Side-chain swaps in a minibinder against a thioredoxin domain-containing protein

Target, a thioredoxin domain-containing protein from Comamonadaceae: MLISNTPSSNSLLVVCLCADWCGVCREYLDRFDQVKALILADDPNARFLWIDVEDDADLLHPMDVDDFPTLLIAMGDNPHFFGPLVPQAQTLERMIRTALKATANEGLADPNLRALVGRIQTEKTDP

Starting binder, 76 residues: SIEEKIKAAEQYLEENKEILEILDKETEKYDEEYRKVIETEGLKELFAKYRPVHKIMLSIYRTKKKLEKLKKLAKQ

A model of the two together, with the target as the first chain:
């Protein structure tokens, strides 16, 4: 009945954390959207989010994000990557493909990151 | 109150107006330099180099953005 098996959720979450005043970020948005389209063709349940760190400071607290762009990649509730990333489409795609191949126990253990992923999953539902 | 928050933001920006003017004048140069650097592999040291500049930009521009939002709520 309902239980199920909750699939260990393998839903992909990709978040770019940036600031509006950063020109590298503004230029990266098109590349981020290119990767989004590529991944959604194979994984239509993936979620790609663009978060302005000044607008969503409360969501990010207590995390400080001062490197731009910074990427968060999670599978379900498990963060697999968090950190600055060169703003190239091929680099992001490679990091995503690595996360898609990882097992749940290969995720990052940082409790603040896990809590952040949980808040994003709860508060930033798709439109 | 909204007016108290607006006044605090304006005071902060006035206290830092010389820094804001420098940031505004140098933003294009910052973007050009950062773009060149961040496209290079092996960036840990380079992110650390720019982090202090980013902290200053976040402090000033976050307040400026907050002020614009507060004025919009006050129906300006």

The binder's two helices lie across a site that combines nonpolar target residues (W21, V24, F68, P84 to P87) with acidic ones (E27, D52, E54, D55, D66, D67). All structures and binding effects are computed predictions, and none is measured. Each mutant is made from, and compared with, the best design so far, called the parent.

D31S is predicted to improve target engagement greatly. In helix 1, D31 forms a salt bridge with target R26 and a hydrogen bond to the G23 backbone, whereas serine only grazes G23 and V24. The benefit may be indirect, since binder T27 now meets target W21 and Y30 takes over from Y34 in bonding to the target F68 backbone. This mutant becomes the parent.

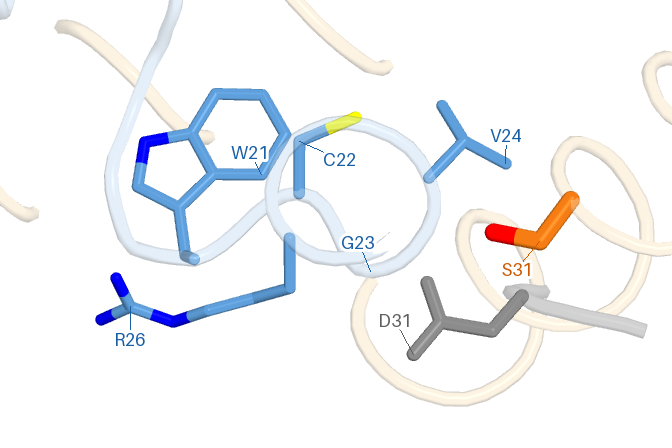
D31S beside target W21, C22, G23, V24 and R26, with the old side chain gray, the new one orange and target residues blue. These views use one predicted model apiece and draw its polar contacts as dashes; some don't hold up in repeat predictions, and the text doesn't count them.

With K65H, the binder is expected to be far looser than the parent. K65, in helix 2, pairs with target D52 and D55, and the mutant cannot be placed reliably. Histidine is probably too short and too weakly charged for this acidic patch.

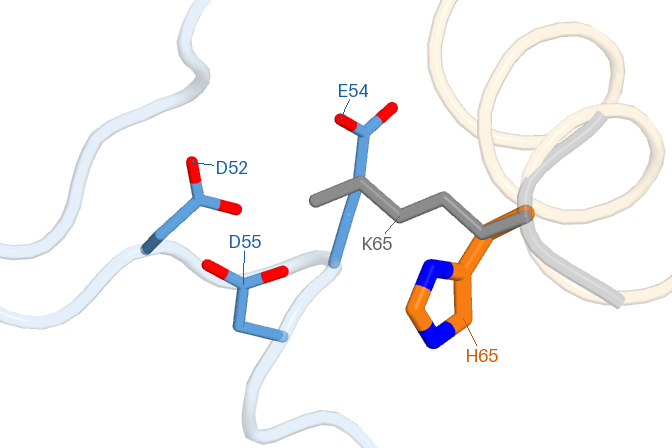
K65H overlaid on the parent's pose, near target D52, E54 and D55.

For Y30L, R35A, L43F and Y61I together, the verdict is a large predicted loss. Binder position 30 gives up its bond to the target F68 backbone, 35 its salt bridge to E27, and 43 its contact with P84 and L85, while I61 still meets target W21. No single swap can be blamed.

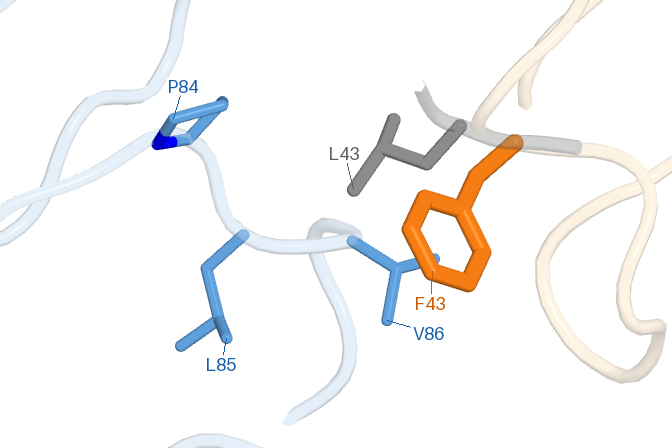
L43F with target P84, L85 and V86.

V37R sharply reduces predicted engagement. The valine, in the binder's connecting loop, skims target V86 to Q88, and arginine finds no lasting partner. Binder Y30 and Y34 both lose backbone hydrogen bonds to the target, suggesting that the swap unsettles helix 1.

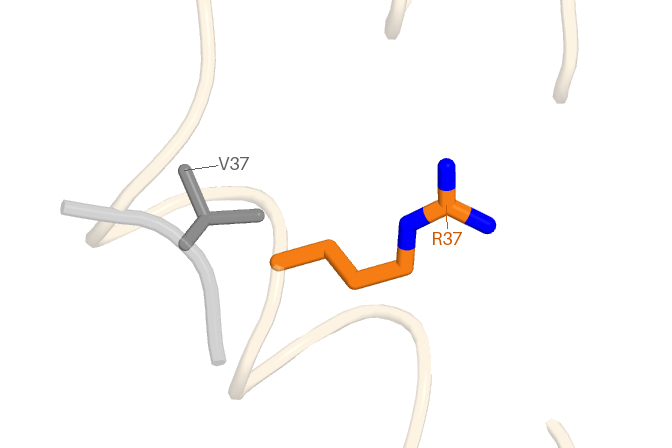
V37R, with the parent overlaid on the new pose and no target residue near enough to draw.

The R35Y mutant is modelled as much looser than the parent. Tyrosine at this helix 1 position rests against target V24, E27 and P87 but forfeits the salt bridge to E27. The charge pair appears to be worth more than the added packing.

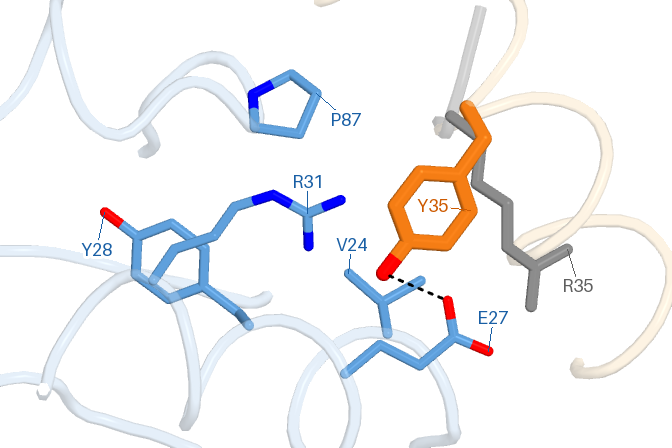
R35Y among target V24, E27, Y28, R31 and P87.

F47L is a predicted gain and is carried forward. Leucine, in helix 2, keeps contact with target D67 and P84 and lets go of F68, while binder Y34 and V37 settle against target V86, and V37 forms a backbone hydrogen bond with Q88. The smaller side chain may let that target loop sit closer.

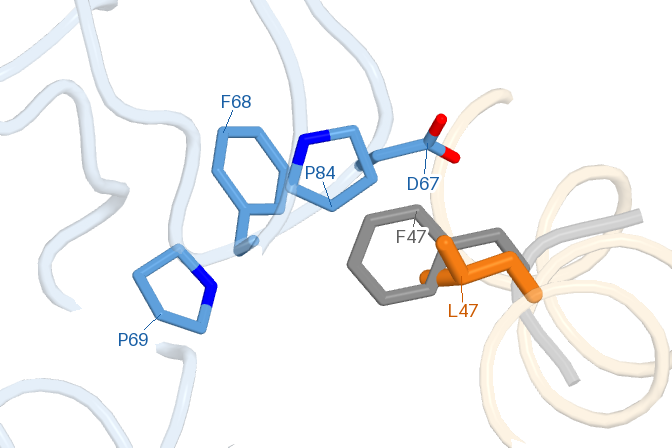
F47L with target D67, F68, P69 and P84.

L47V greatly lowers computed engagement. Valine still touches target D67 and P84, but binder Y34 leaves target P69 and L85 and replaces Y30 at the F68 backbone. A short, beta-branched residue may be unable to support the parent's arrangement.

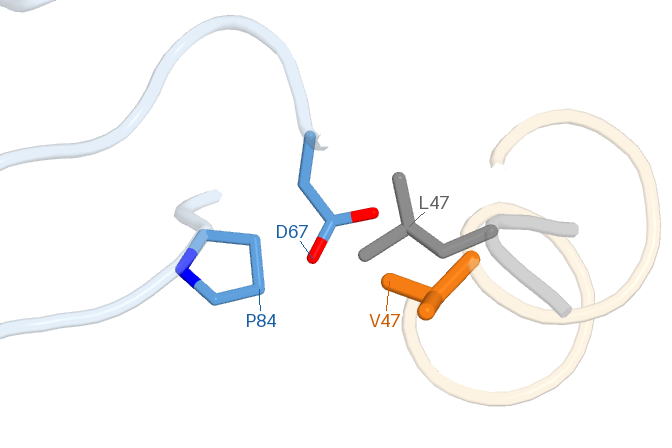
L47V beside target D67 and P84.

With I19T, T27V, S31Q and E68A, the binder is predicted to be tighter, and all four enter the parent. In helix 1, V27 adds target C22 to its W21 contact, and Q31 lies along target G23, V24 and E27, hydrogen bonding to the last. Binder positions 19 and 68 make no stable contact, so the other two are likelier contributors, though neither is isolated.

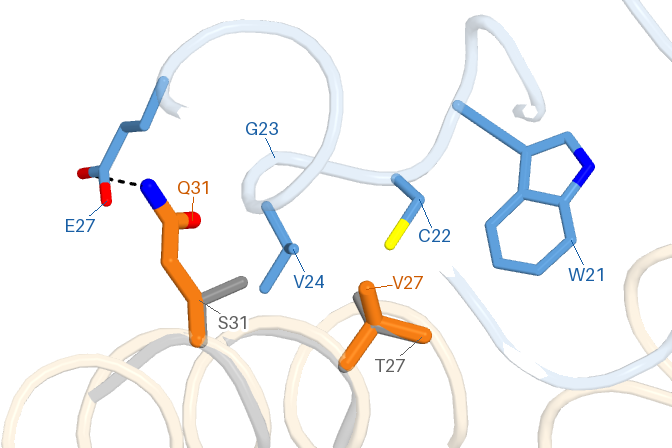
S31Q and T27V with target W21, C22, G23, V24 and E27.

The combination E18K, Q31L, I38V and L47N comes out as a large predicted loss. L31 cannot hydrogen bond to target E27, N47 loses target P84, and binder V27 lifts off W21 and C22. Binder K18 and V38 have little or no contact, but the individual effects cannot be separated.

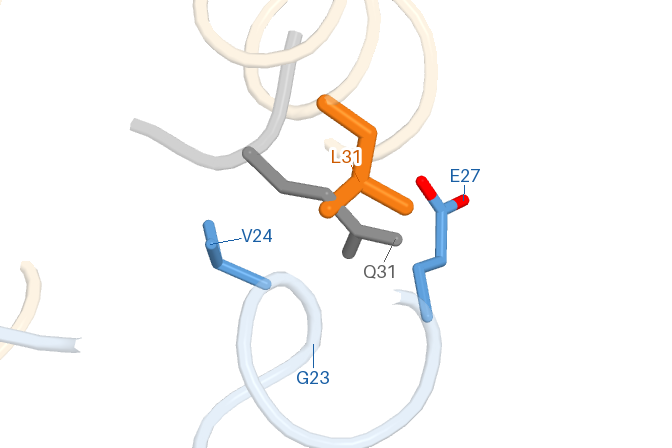
Q31L against target G23, V24 and E27.

I38M leaves predicted engagement comparable to the parent's and is not kept. The loop isoleucine brushes target V86 and Q88, and methionine leans more fully on Q88 without evident benefit.

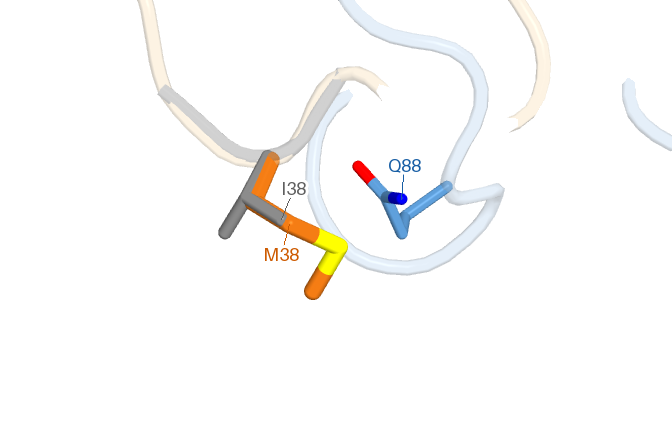
I38M next to target Q88.

E45A is expected to make the binder far looser. Neither side chain at this helix 2 position holds a target contact, although binder Y34 loses its packing and hydrogen bond with target V86. Direct contacts do not explain the result.

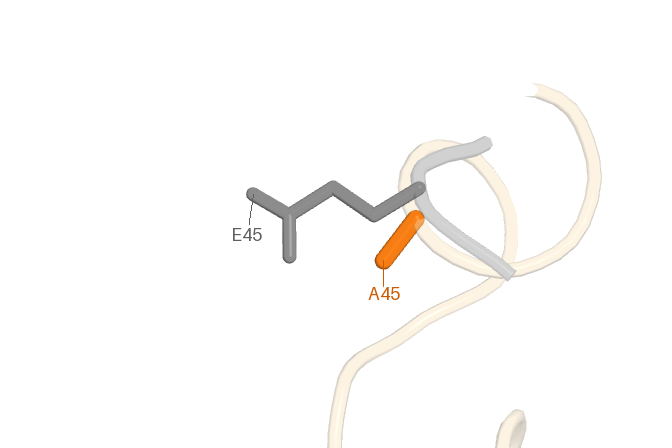
E45A, with the parent overlaid on the new pose and no target residue within drawing range.

The computed verdict on Y30K is a heavy loss. The helix 1 tyrosine covers target C22 and V24 and bonds to the F68 backbone, whereas lysine scarcely reaches the first two. Binder Y34 also trades its bonds to target L85 and V86 for one to F68, so the two tyrosines seem to work as a pair.

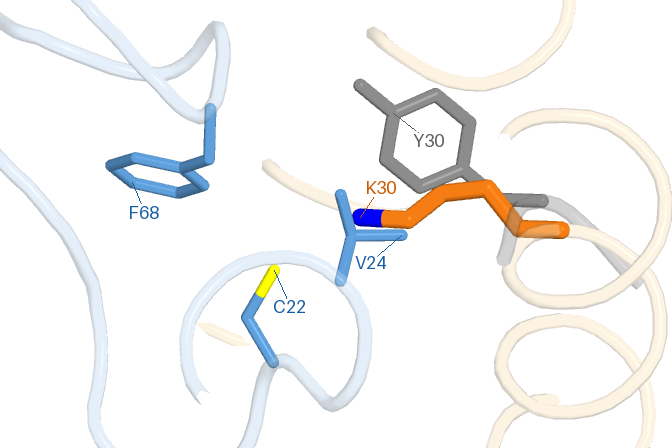
Y30K with target C22, V24 and F68.

Together, L47K, H54N, L58E and Y61M strongly reduce predicted engagement, leaving no reliable placement. In the parent, H54, L58 and Y61 of helix 2 surround target W21, and L47 meets P84. Losing this cover and putting glutamate near target E54 and D66 are plausible causes.

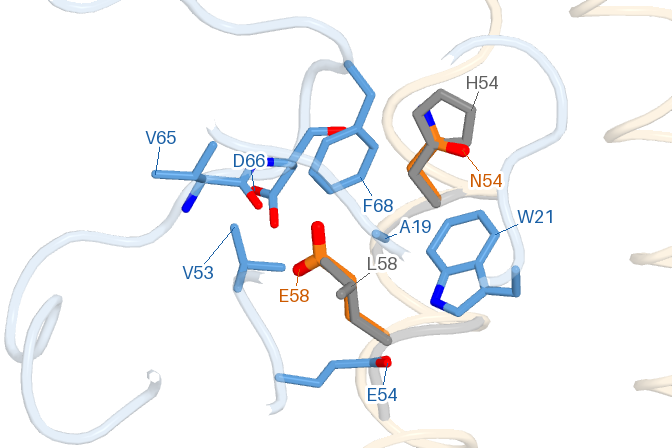
L58E and H54N overlaid on the parent's pose, near target W21, E54, D66 and F68.

L43F alone gives a binder predicted to be much looser. Both side chains contact target P84, L85 and V86 from helix 2, and binder V37 even gains target P87. The contacts offer no explanation, though the ring may be too bulky here.

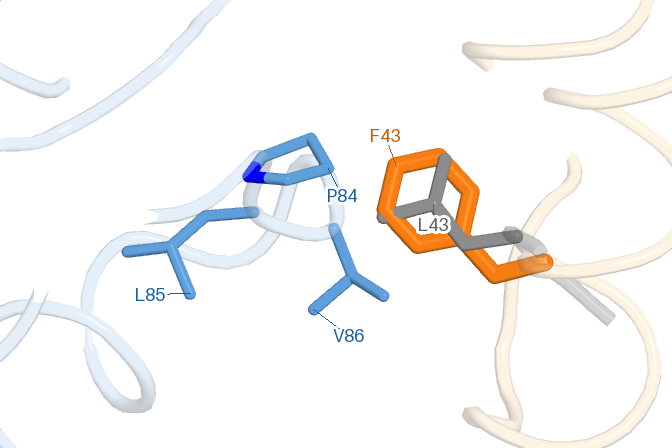
L43F against target P84, L85 and V86.

E39A is neutral in the prediction, and the parent stands. Glutamate and alanine both only graze target V86 from the binder's loop, so this side chain probably contributes little.

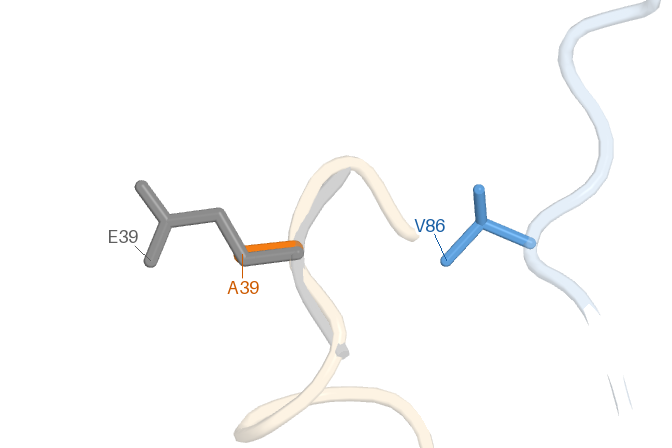
E39A near target V86.

R62H has little effect on modelled engagement and is not adopted. Either residue in helix 2 makes only glancing contact around target E54. Binder R51 gains a salt bridge to target D66 and Q31 a bond to G23, while K65 loses its bridge to D52, changes that may cancel.

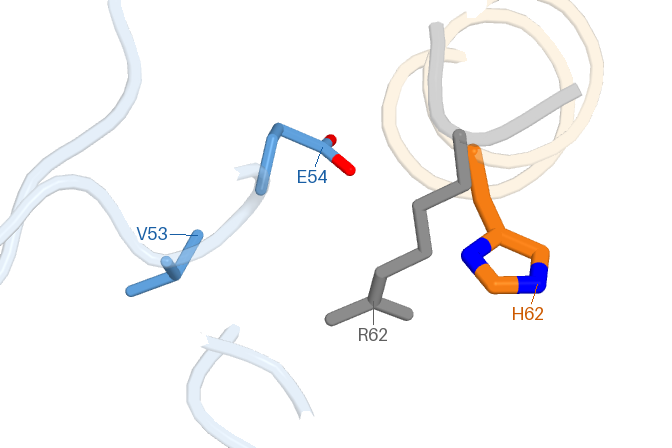
R62H near target V53 and E54.

With I38T, E39F, H54I and L58M, binding is expected to be looser than the parent's. The two loop positions remain peripheral. I54 and M58 still cover target W21 and F68, but position 54 loses its bond to the D66 backbone and 58 its contact with E54 and D66, either of which could matter.

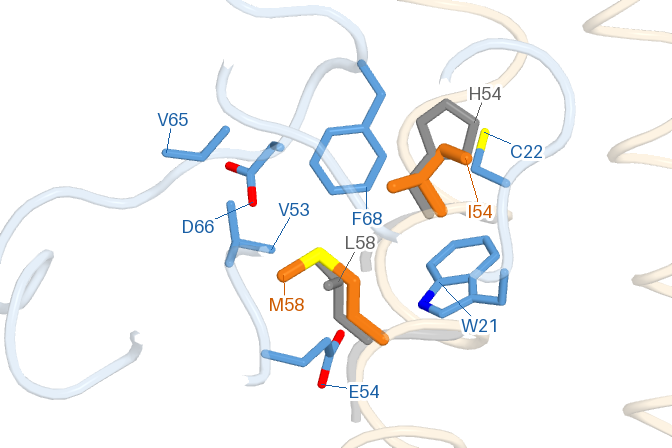
L58M and H54I with target W21, E54, D66 and F68.

S1M, V27G, L47Q and H54F amount to a large predicted loss. G27 has no side chain to offer target W21 and C22, and F54 lacks histidine's bond to the D66 backbone. Q47 gains a bond to the target P69 backbone, and binder M1 stays clear of the interface. The share of each swap is unknown.

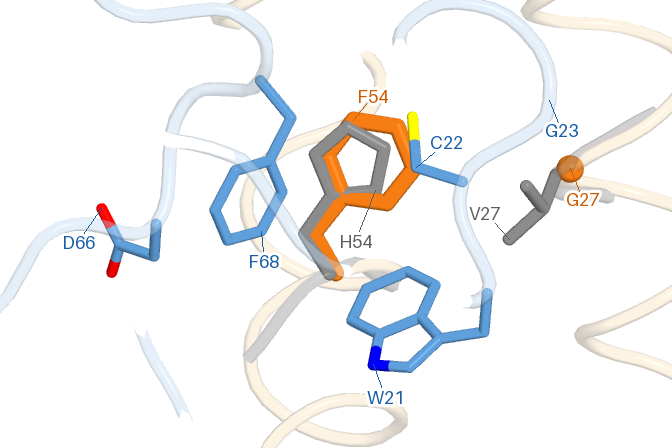
H54F and V27G with target W21, C22, G23, D66 and F68.

The best design carries I19T, T27V, D31Q (by way of serine), F47L and E68A, and is predicted to bind far better than the start, with a confidently modelled interface.

Its sequence: SIEEKIKAAEQYLEENKETLEILDKEVEKYQEEYRKVIETEGLKELLAKYRPVHKIMLSIYRTKKKLAKLKKLAKQ

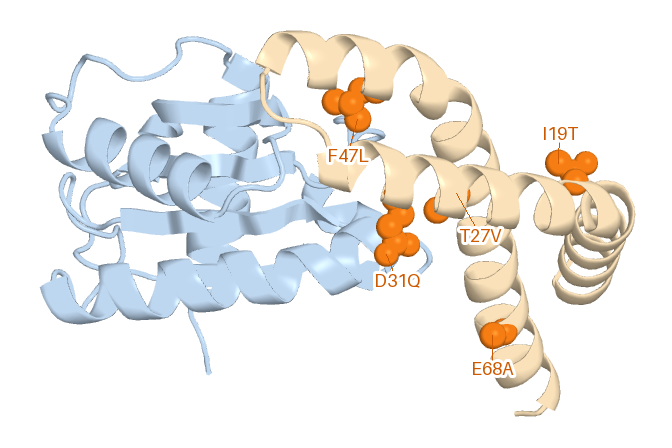
The final complex, with the target pale blue, the binder pale orange and side chains that differ from the start as orange spheres.

On helix 1, the predictions favor tyrosines at 30 and 34 that hydrogen bond to the target backbone at F68, L85 and V86, and arginine at 35 opposite target E27. Position 31 does better with neutral, polar serine or glutamine than with aspartate, and the best design pairs that glutamine with valine at 27. On helix 2, they favor leucines at 43 and 47 around target P84, a cluster of H54, M57, L58 and Y61 over target W21, and lysine at 65 facing target D52 and D55. Binder R51 and K55 also pair with target acids but are never swapped.

The predictions argue against phenylalanine at 43 or 47, valine at 47, lysine at 30, arginine at 37, and removing the charge at 35 or 65. Polar residues at 47 and replacements of H54 also fare poorly, though only in combinations. Positions 38, 39 and 62 tolerate the single swaps tried, but E45A suggests that a residue without target contacts is not necessarily free to change.